# A nanobody against a bacterial nucleotidyltransferase domain-containing protein

Target sequence: MDKLKRAIECIKKYNPEKIILFSSYACGEIDEYSNMNFVVIKRTDKRFLERLIEVVKFIDNDLGHVNIFVYTPEEFEDMIKTANPFILQALKEGKVVYELEKENQNTVK

Starting nanobody, numbered sequentially along the chain: QVQLVESGGGLVQAGGSLRLSCAASGSISSFFRMGWYRQAPGKQRELVATISTEDITDYADSVKGRFTISRDNAKNTVYLQMNSLKPEDTAVYYCRHRQLGFIRSINYWGQGTQVTVSS

Here is the predicted structure of the unmutated complex.
């Protein structure tokens, strides 16, 4: 199984709203898994470190260099609004690799 | 703007098979999920299956093992192979293209195709 796909499947067990992959060395890299960076959007009232403790329980030890940063939707939006350099870099280099499908997707109209 | 064209619906006996197709055209982003939702009369529209540009799939529990979603390598077309069809699979099946955004995602829907499974 592709290490990227495995990582996404592990993080999905945390039940996040969204998973964003970004890489600080995406072009020209041979080992694409060396710096897999994930911004994970999760609705939670837990503190930042507590979120990390929870999500890492789902991550297989043999996945290598996986960096996970957990933000609430509101935190993520605020960091974009305030031009947080880390989040702006993630937006520049990243892509959404998972989003939770909501059971009740009513179409307006 | 994304336009979706569905095909492959129809009438089939229980236990039979159908293959749905959905071709997308227009302004296709690099980040999307495509798939199928269905709606039976008097019920809410529900997820059936989706596939992402990374080939990550999701299935409703009621269809796992019977339905398979796939993507054409030329892109912009998804297929739903529906096997072992049951009367409760009867519904209008809608193709959906969801452009995945960092803040907000945008849904595009097809017109729907009827699948009727007779006992």
């Amino acid at each position: 199984m592709d290490k990227l796909k495995r990582a996404i499947e592990c993080i999905k067990k945390y039940n996040p709203e969204k998973i964003i992959l970004f890489s600080s060395y995406a072009c020209g890299e041979i080992d694409e898994y060396s710096n897999m960076n994930f911004v994970v959007i999760k609705r939670t009232d837990k503190r930042f470190l507590e979120r990390l403790i929870e999500v890492v329980k789902f991550i297989d030890n043999d996945l290598g260099h996986v960096n996970i940063f957990v933000y609430t939707p509101e935190e993520f939006e605020d960091m974009i609004k305030t031009a947080n350099p880390f989040i702006l870099q993630a937006l520049k280099e990243g892509k959404v690799v998972y989003e939770l499908e909501k059971e009740n997707q009513n179409t307006v109209k | 703007q994304v336009q979706l064209v569905e095909s492959g619906g129809g009438l089939v006996q229980a236990g039979g098979s159908l293959r749905l197709s959905c071709a997308a055209s227009g302004s296709i982003s690099s980040f999307f999920r495509m798939g199928w939702y269905r709606q039976a009369p008097g019920k809410q529209r529900e997820l059936v299956a989706t596939i992402s540009t990374e080939d990550i799939t999701d299935y409703a529990d009621s269809v796992k093992g019977r339905f398979t979603i796939s993507r054409d390598n030329a892109k912009n077309t998804v297929y739903l192979q529906m096997n072992s069809l049951k009367p409760e699979d009867t519904a209008v099946y809608y193709c959906r293209h969801r452009q995945l955004g960092f803040i907000r995602s945008i849904n595009y829907w097809g017109q729907g195709t009827q699948v009727t499974v007779s006992s």

All structures and binding changes here come from computer prediction rather than laboratory measurement.

## CDR2 and CDR3

What happens when the first step swaps the nanobody's Glu54 to Trp, in CDR2?

Prediction: The variant underperforms in silico. Neither it nor the starting design settles into a reliable pose, so no contacts explain why a bulky aromatic fares worse than an acid. The starting design remains the parent, the best design so far.

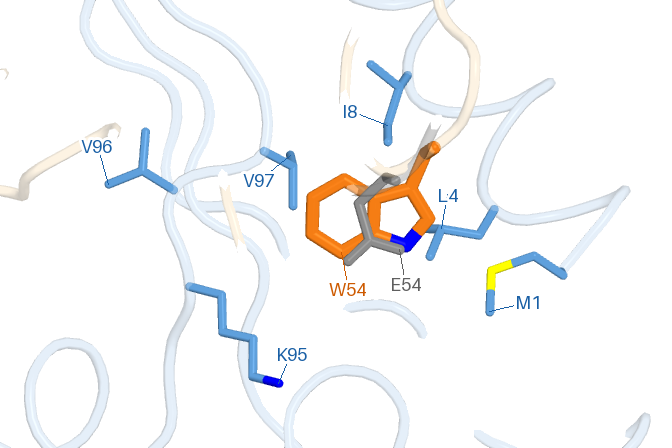
Glu54 to Trp near target Leu4, Ile8, Lys95 and Val97, with the old side chain gray, the new one orange and target residues blue. Here and below, any dashes link polar atoms that lie close in one sampled model; the description keeps to bonds found in a majority of the models.

How does the nanobody respond to Arg104 to Ile, in CDR3?

Prediction: The swap is predicted to strengthen binding, and the variant becomes the parent. A pose can now be modelled, yet Ile104 has no lasting contact with the target. The benefit may be indirect, perhaps because a branched, uncharged side chain helps the loop hold its shape.

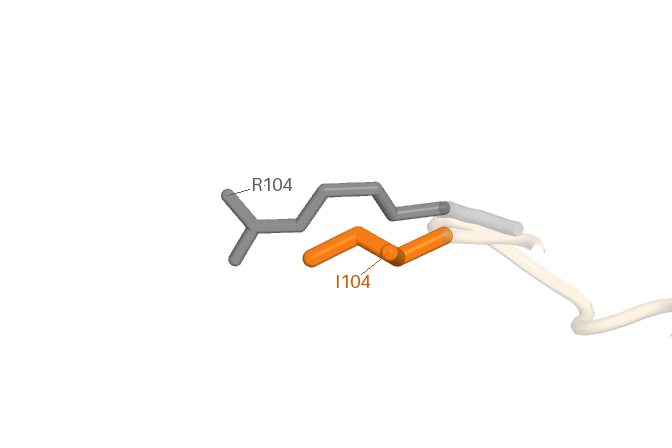
Arg104 to Ile, with no target residue close enough to be drawn.

## The loops along the target's strands

What about Phe31 to Leu in CDR1, together with Gly101 to Gln in CDR3?

Prediction: This pair is predicted to diminish binding greatly and is dropped. In the parent, Phe31 rests against target Lys95, and the backbone of Gly101 hydrogen-bonds to target Lys18. The variant has no reliable pose. Glycine allows backbone shapes that glutamine resists, but either swap could be responsible.

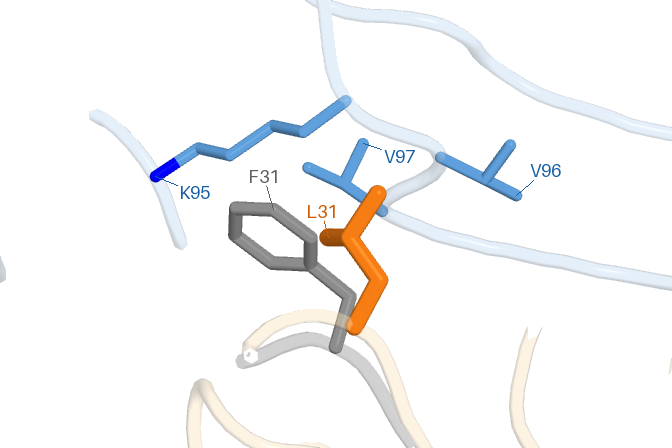
Phe31 to Leu near target Lys95, Val96 and Val97, with the variant laid onto the parent's pose.

Suppose Phe31 to Leu is paired with Glu54 to Tyr?

Prediction: The variant underperforms the parent in silico. The parent's Glu54 lies against target Ile8 and Val97 and forms a salt bridge with target Lys95, beside Phe31. With both swaps, the pose becomes uncertain. Tyrosine, like the earlier tryptophan, cannot supply that negative charge, although Leu31 may share the blame.

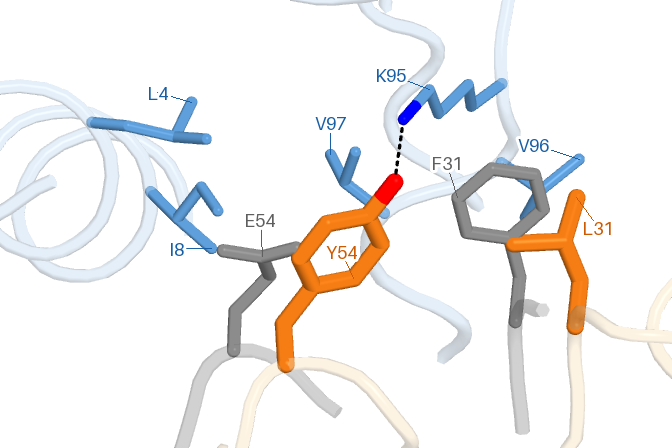
Glu54 to Tyr and Phe31 to Leu near target Leu4, Ile8, Lys95 and Val97.

And if Phe31 to Leu comes with Ser105 to Asp, in CDR3?

Prediction: The combination is predicted to be severely damaging, so the parent stays. Ser105 hydrogen-bonds to target Glu99, and aspartate would put one negative charge beside another. That could explain why no dependable pose emerges. However, all these pairs include Leu31, and none separates its effect from its partner's.

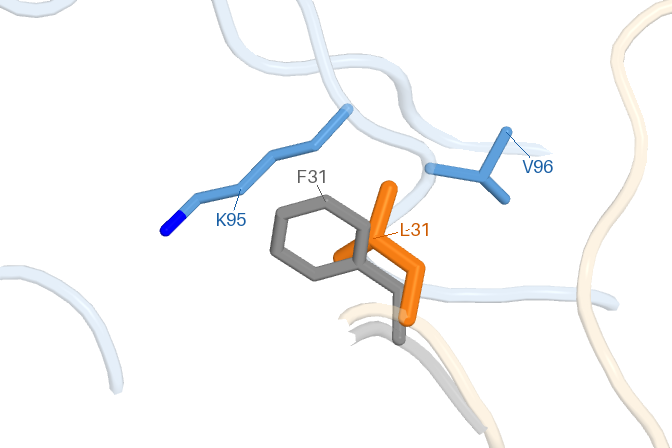
Phe31 to Leu near target Lys95 and Val96, with the variant superimposed on the parent's pose.

Can the nanobody exchange one hydrophobic residue for another, with Phe102 to Ile in CDR3?

Prediction: The swap is predicted to weaken binding and is not kept. Phe102 nestles among target Ile20, Leu91, Gly94, Lys95 and Val96, while its backbone hydrogen-bonds to target Lys18. The isoleucine variant cannot be placed with confidence. This largely nonpolar patch seems to suit a broad, flat ring better than a short, branched chain.

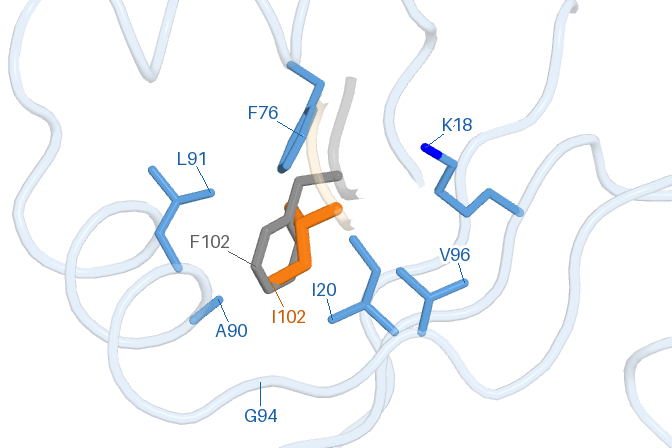
Phe102 to Ile near target Lys18, Ile20, Leu91, Gly94 and Val96.

## Around target Glu99 and Glu101

What follows from Arg33 to Thr, in CDR1?

Prediction: This step is predicted to boost binding greatly and gives a new parent. Arg33 forms a salt bridge with target Glu101 and hydrogen-bonds to the backbone of target Glu99, whereas Thr33 only grazes Glu101.

Elsewhere, the nanobody's Thr50 gains a hydrogen bond to Glu101, and its framework Arg45 meets target Gln105. Its Asp58 also ends up near Glu101, despite their like charges. The shorter side chain may let this target loop settle against the nanobody, which could be worth more than the lost salt bridge.

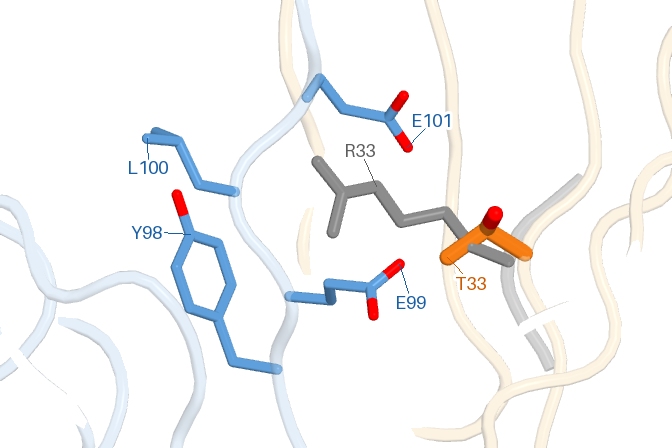
Arg33 to Thr near target Tyr98, Glu99, Leu100 and Glu101.

How does Thr53 to Asp in CDR2 fare alongside Arg98 to Lys in CDR3?

Prediction: Together they are predicted to diminish binding, and neither is kept. Thr53 has no persistent contact, while Asp53 forms a salt bridge with target Lys95. Lys98 keeps the arginine's bridge to target Glu99 and adds one to target Glu101.

Meanwhile, the nanobody's Thr50 loses its hydrogen bond to Glu101, its Asp58 moves away from that acid, and its Ile56 leaves target Tyr98. The new charge pairs may come at the cost of the surrounding fit.

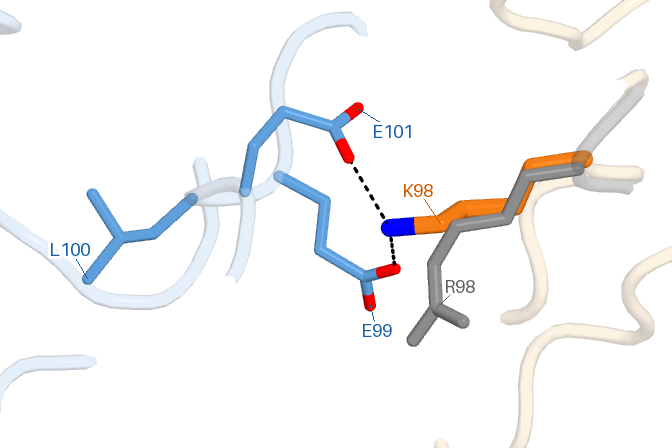
Arg98 to Lys near target Glu99, Leu100 and Glu101.

## CDR1, CDR2 and the target's first helix

What if two side chains shrink, with Phe31 to Ala in CDR1 and Ile56 to Val in CDR2?

Prediction: The pair is predicted to be advantageous, and both swaps enter the parent. Ala31 still touches target Lys95. Val56 keeps target Ile8 and Lys12 but gives up the isoleucine's contacts with target Lys5, Glu9 and Tyr98.

The nanobody's Ser30 backbone and Thr53 now hydrogen-bond to Lys95, and its Glu54 reaches target Leu4. Less bulk may let the loops sit closer, though neither swap can take sole credit.

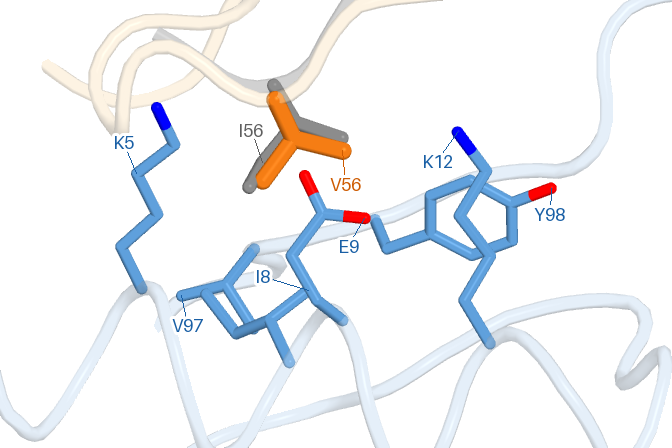
Ile56 to Val near target Lys5, Ile8, Glu9, Lys12 and Tyr98.

Does removing a charge matter, as with Asp58 to Asn in CDR2?

Prediction: The swap is predicted to be tolerated, with no real change, and the parent stays. Asp58 forms a salt bridge with target Lys12 but sits near the like-charged target Glu101. Asn58 hydrogen-bonds to Lys12 and still touches Glu101, so lost attraction and relieved repulsion may cancel. The nanobody's Gln44 also meets target Asn104, while its Val56 slips off Lys12.

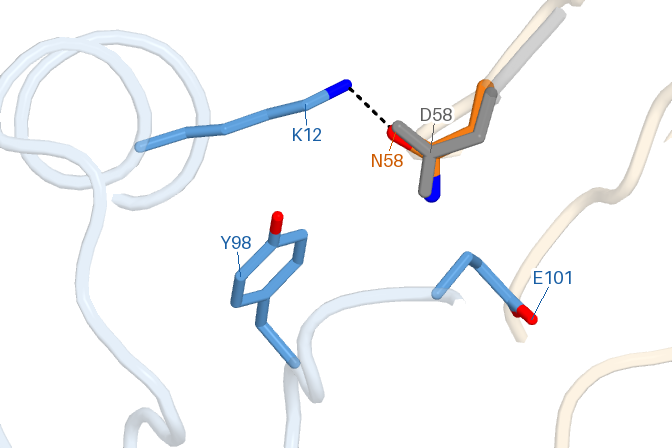
Asp58 to Asn near target Lys12, Tyr98 and Glu101.

## CDR3 near target Lys18

What happens with Phe102 to Gly, which removes that side chain altogether?

Prediction: This is predicted to weaken binding sharply, and the phenylalanine stays. No reliable pose remains. Glycine could in principle keep the backbone bond to target Lys18, but it has nothing to lay against target Ile20, Leu91 and Val96. It probably loosens the loop as well.

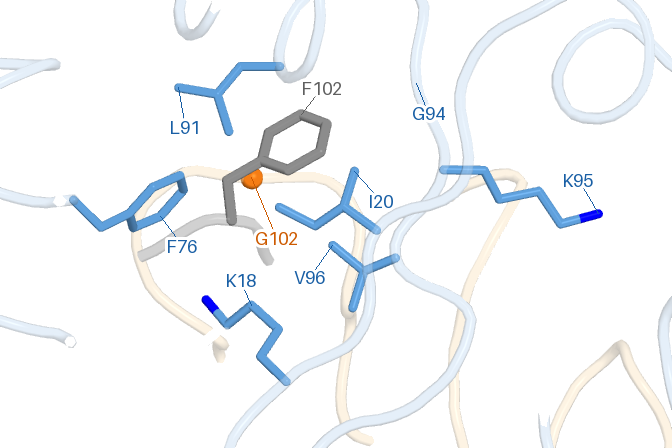
Phe102 to Gly near target Lys18, Ile20, Leu91 and Val96.

How do Gly101 to Leu and Ser105 to Asp behave together?

Prediction: The variant underperforms in silico by a wide margin and is discarded. The parent's hydrogen bonds, from the Gly101 backbone to target Lys18 and from Ser105 to target Glu99, give way to an uncertain pose. Both positions have now been part of large losses with and without Leu31. Crowding at 101 and repulsion at 105 are plausible causes, but neither is tested alone.

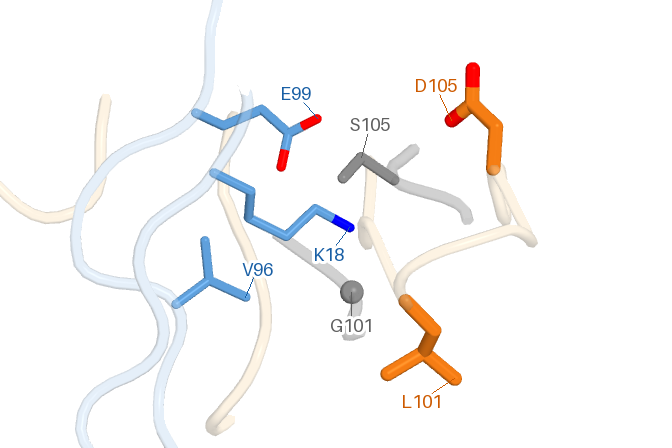
Gly101 to Leu and Ser105 to Asp near target Lys18, Val96 and Glu99.

## Polar and nonpolar contacts across the loops

What comes of Thr33 to Asn in CDR1, combined with Ser52 to Asp in CDR2?

Prediction: This step is predicted to be highly damaging and is rejected. Asn33 loses the threonine's light touch on target Glu101. Ser52 only brushes target Val97, while Asp52 brings a negative charge close to target Glu9.

The nanobody's Ser30 and Ala31 lose target Lys95, and its Thr50 loses the bond to Glu101. Its Arg98 gains contacts with target Glu99, Leu100 and Glu101, apparently too little to compensate. Repulsion from Glu9 may shift the loops, though Asn33 could contribute.

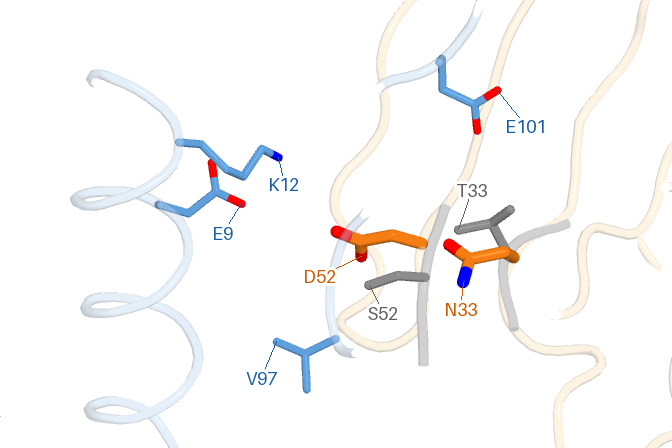
Ser52 to Asp and Thr33 to Asn near target Glu9, Lys12, Val97 and Glu101.

Does a different ring serve, with Phe102 to His?

Prediction: The swap is predicted to diminish binding, so the parent is unchanged. His102 keeps the backbone bond to target Lys18, still touches target Leu91, Gly94 and Val96, and adds a hydrogen bond to the Leu91 backbone. It no longer reaches target Ile20 or Lys95. Taken with isoleucine and glycine, this suggests that the patch favors a ring that is both large and nonpolar.

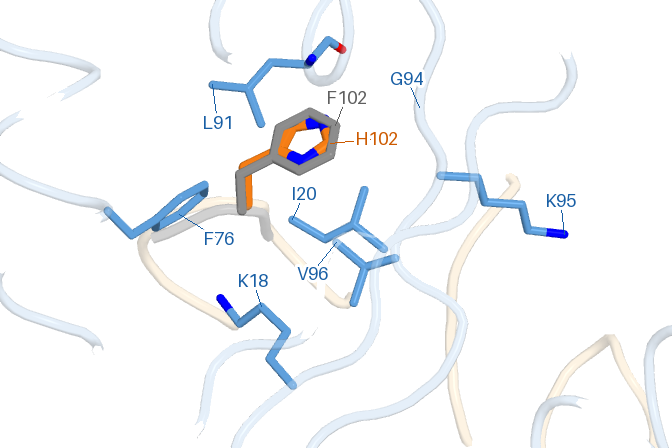
Phe102 to His near target Lys18, Ile20, Leu91, Gly94 and Val96.

And what does histidine do in CDR1, with Thr33 to His?

Prediction: The variant underperforms in silico and is set aside. His33 does more locally than threonine, lying against target Tyr98 and Glu99 and hydrogen-bonding to target Glu101. Yet the nanobody's Thr53 and Phe102 both lose contact with target Lys95. As with arginine, a larger residue here seems to make its own contacts at the expense of others.

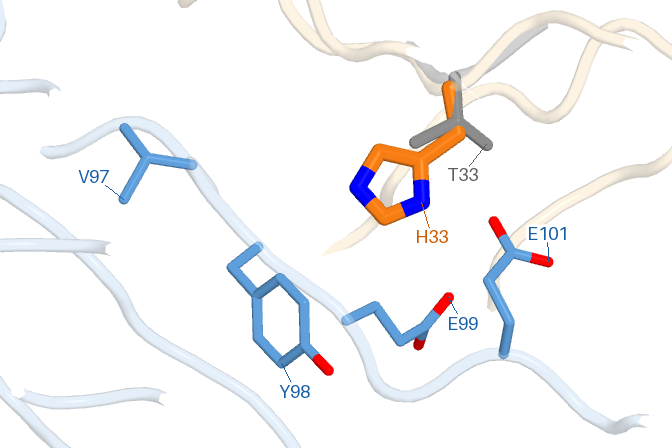
Thr33 to His near target Val97, Tyr98, Glu99 and Glu101.

## CDR2 beside target Lys5 and Lys12

What does a longer acid do, with Asp58 to Glu?

Prediction: The swap is predicted to leave binding about the same and is not adopted. Glu58 keeps the salt bridge to target Lys12 and still touches target Glu101, without the close approach of like charges. The nanobody's Gln44 again meets target Asn104. Since Asp, Asn and Glu perform alike, a polar partner for Lys12 may be enough here.

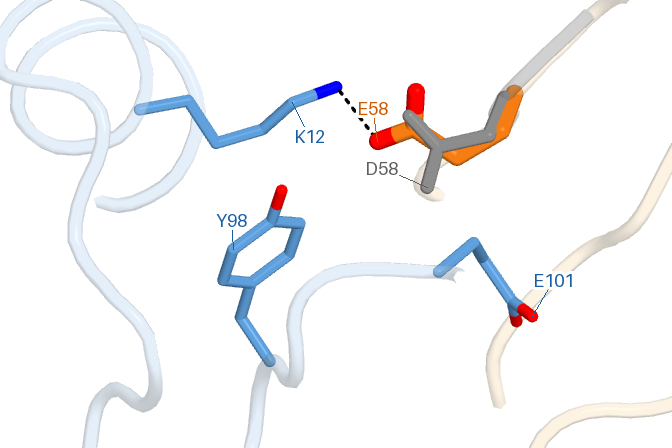
Asp58 to Glu near target Lys12, Tyr98 and Glu101.

How does CDR2 take Asp55 to Gly together with Val56 to Ile?

Prediction: The pair is predicted to be tolerated without a gain, and the parent stands. Asp55 leans on target Lys5 and hydrogen-bonds to it through the backbone, whereas Gly55 hardly reaches it. Ile56 regains target Glu9 and Tyr98, while the nanobody's Thr53 loses its bond to target Lys95. These changes may offset one another, so the step does not settle whether valine itself is preferable.

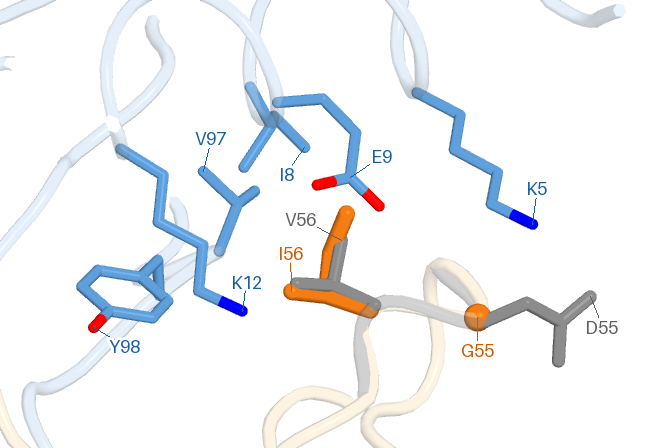
Val56 to Ile and Asp55 to Gly near target Lys5, Ile8, Glu9, Lys12 and Tyr98.

## What this target wants from a binder

The best design carries Phe31 to Ala, Arg33 to Thr, Ile56 to Val and Arg104 to Ile. It far outperforms the start in silico, and its interface is modelled with confidence.

Final nanobody: QVQLVESGGGLVQAGGSLRLSCAASGSISSAFTMGWYRQAPGKQRELVATISTEDVTDYADSVKGRFTISRDNAKNTVYLQMNSLKPEDTAVYYCRHRQLGFIISINYWGQGTQVTVSS

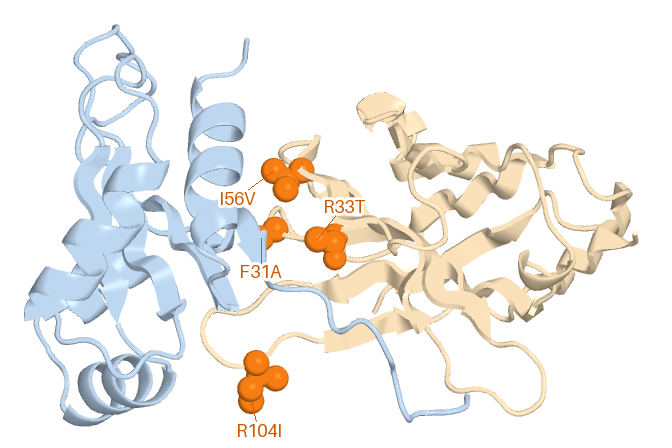
The final complex, with the target pale blue, the nanobody pale orange and side chains that differ from the start as orange spheres.

In CDR3, the predictions favor a large, nonpolar ring at 102, lying on target Ile20, Leu91 and Val96. Beside it, the nanobody's Leu100 touches target Val96, and its Ile103 covers target Phe76 and Ile80. Isoleucine is preferred to arginine at 104. Gly101 and Ser105 are safest kept, though the evidence comes only from paired swaps.

In CDR1 and CDR2, the predictions favor compact residues: Thr33, and Ala31 together with Val56. Target Lys95 is held by the nanobody's Ser30 backbone, Thr53 and acidic Glu54, while position 58 accepts an acid or an amide facing target Lys12. The nanobody's Arg98 pairs with target Glu99, and its Tyr37, Thr50 and Arg96 surround target Glu101. Framework Arg45, Leu47 and Trp109 meet the target loop beyond.

The predictions argue against bulk at 33, aromatics at 54, smaller or polar residues at 102 and, less certainly, acids at 52 and 105, which face target glutamates. Above all, they favor preserving the overall fit over adding a salt bridge or hydrogen bond that displaces other contacts.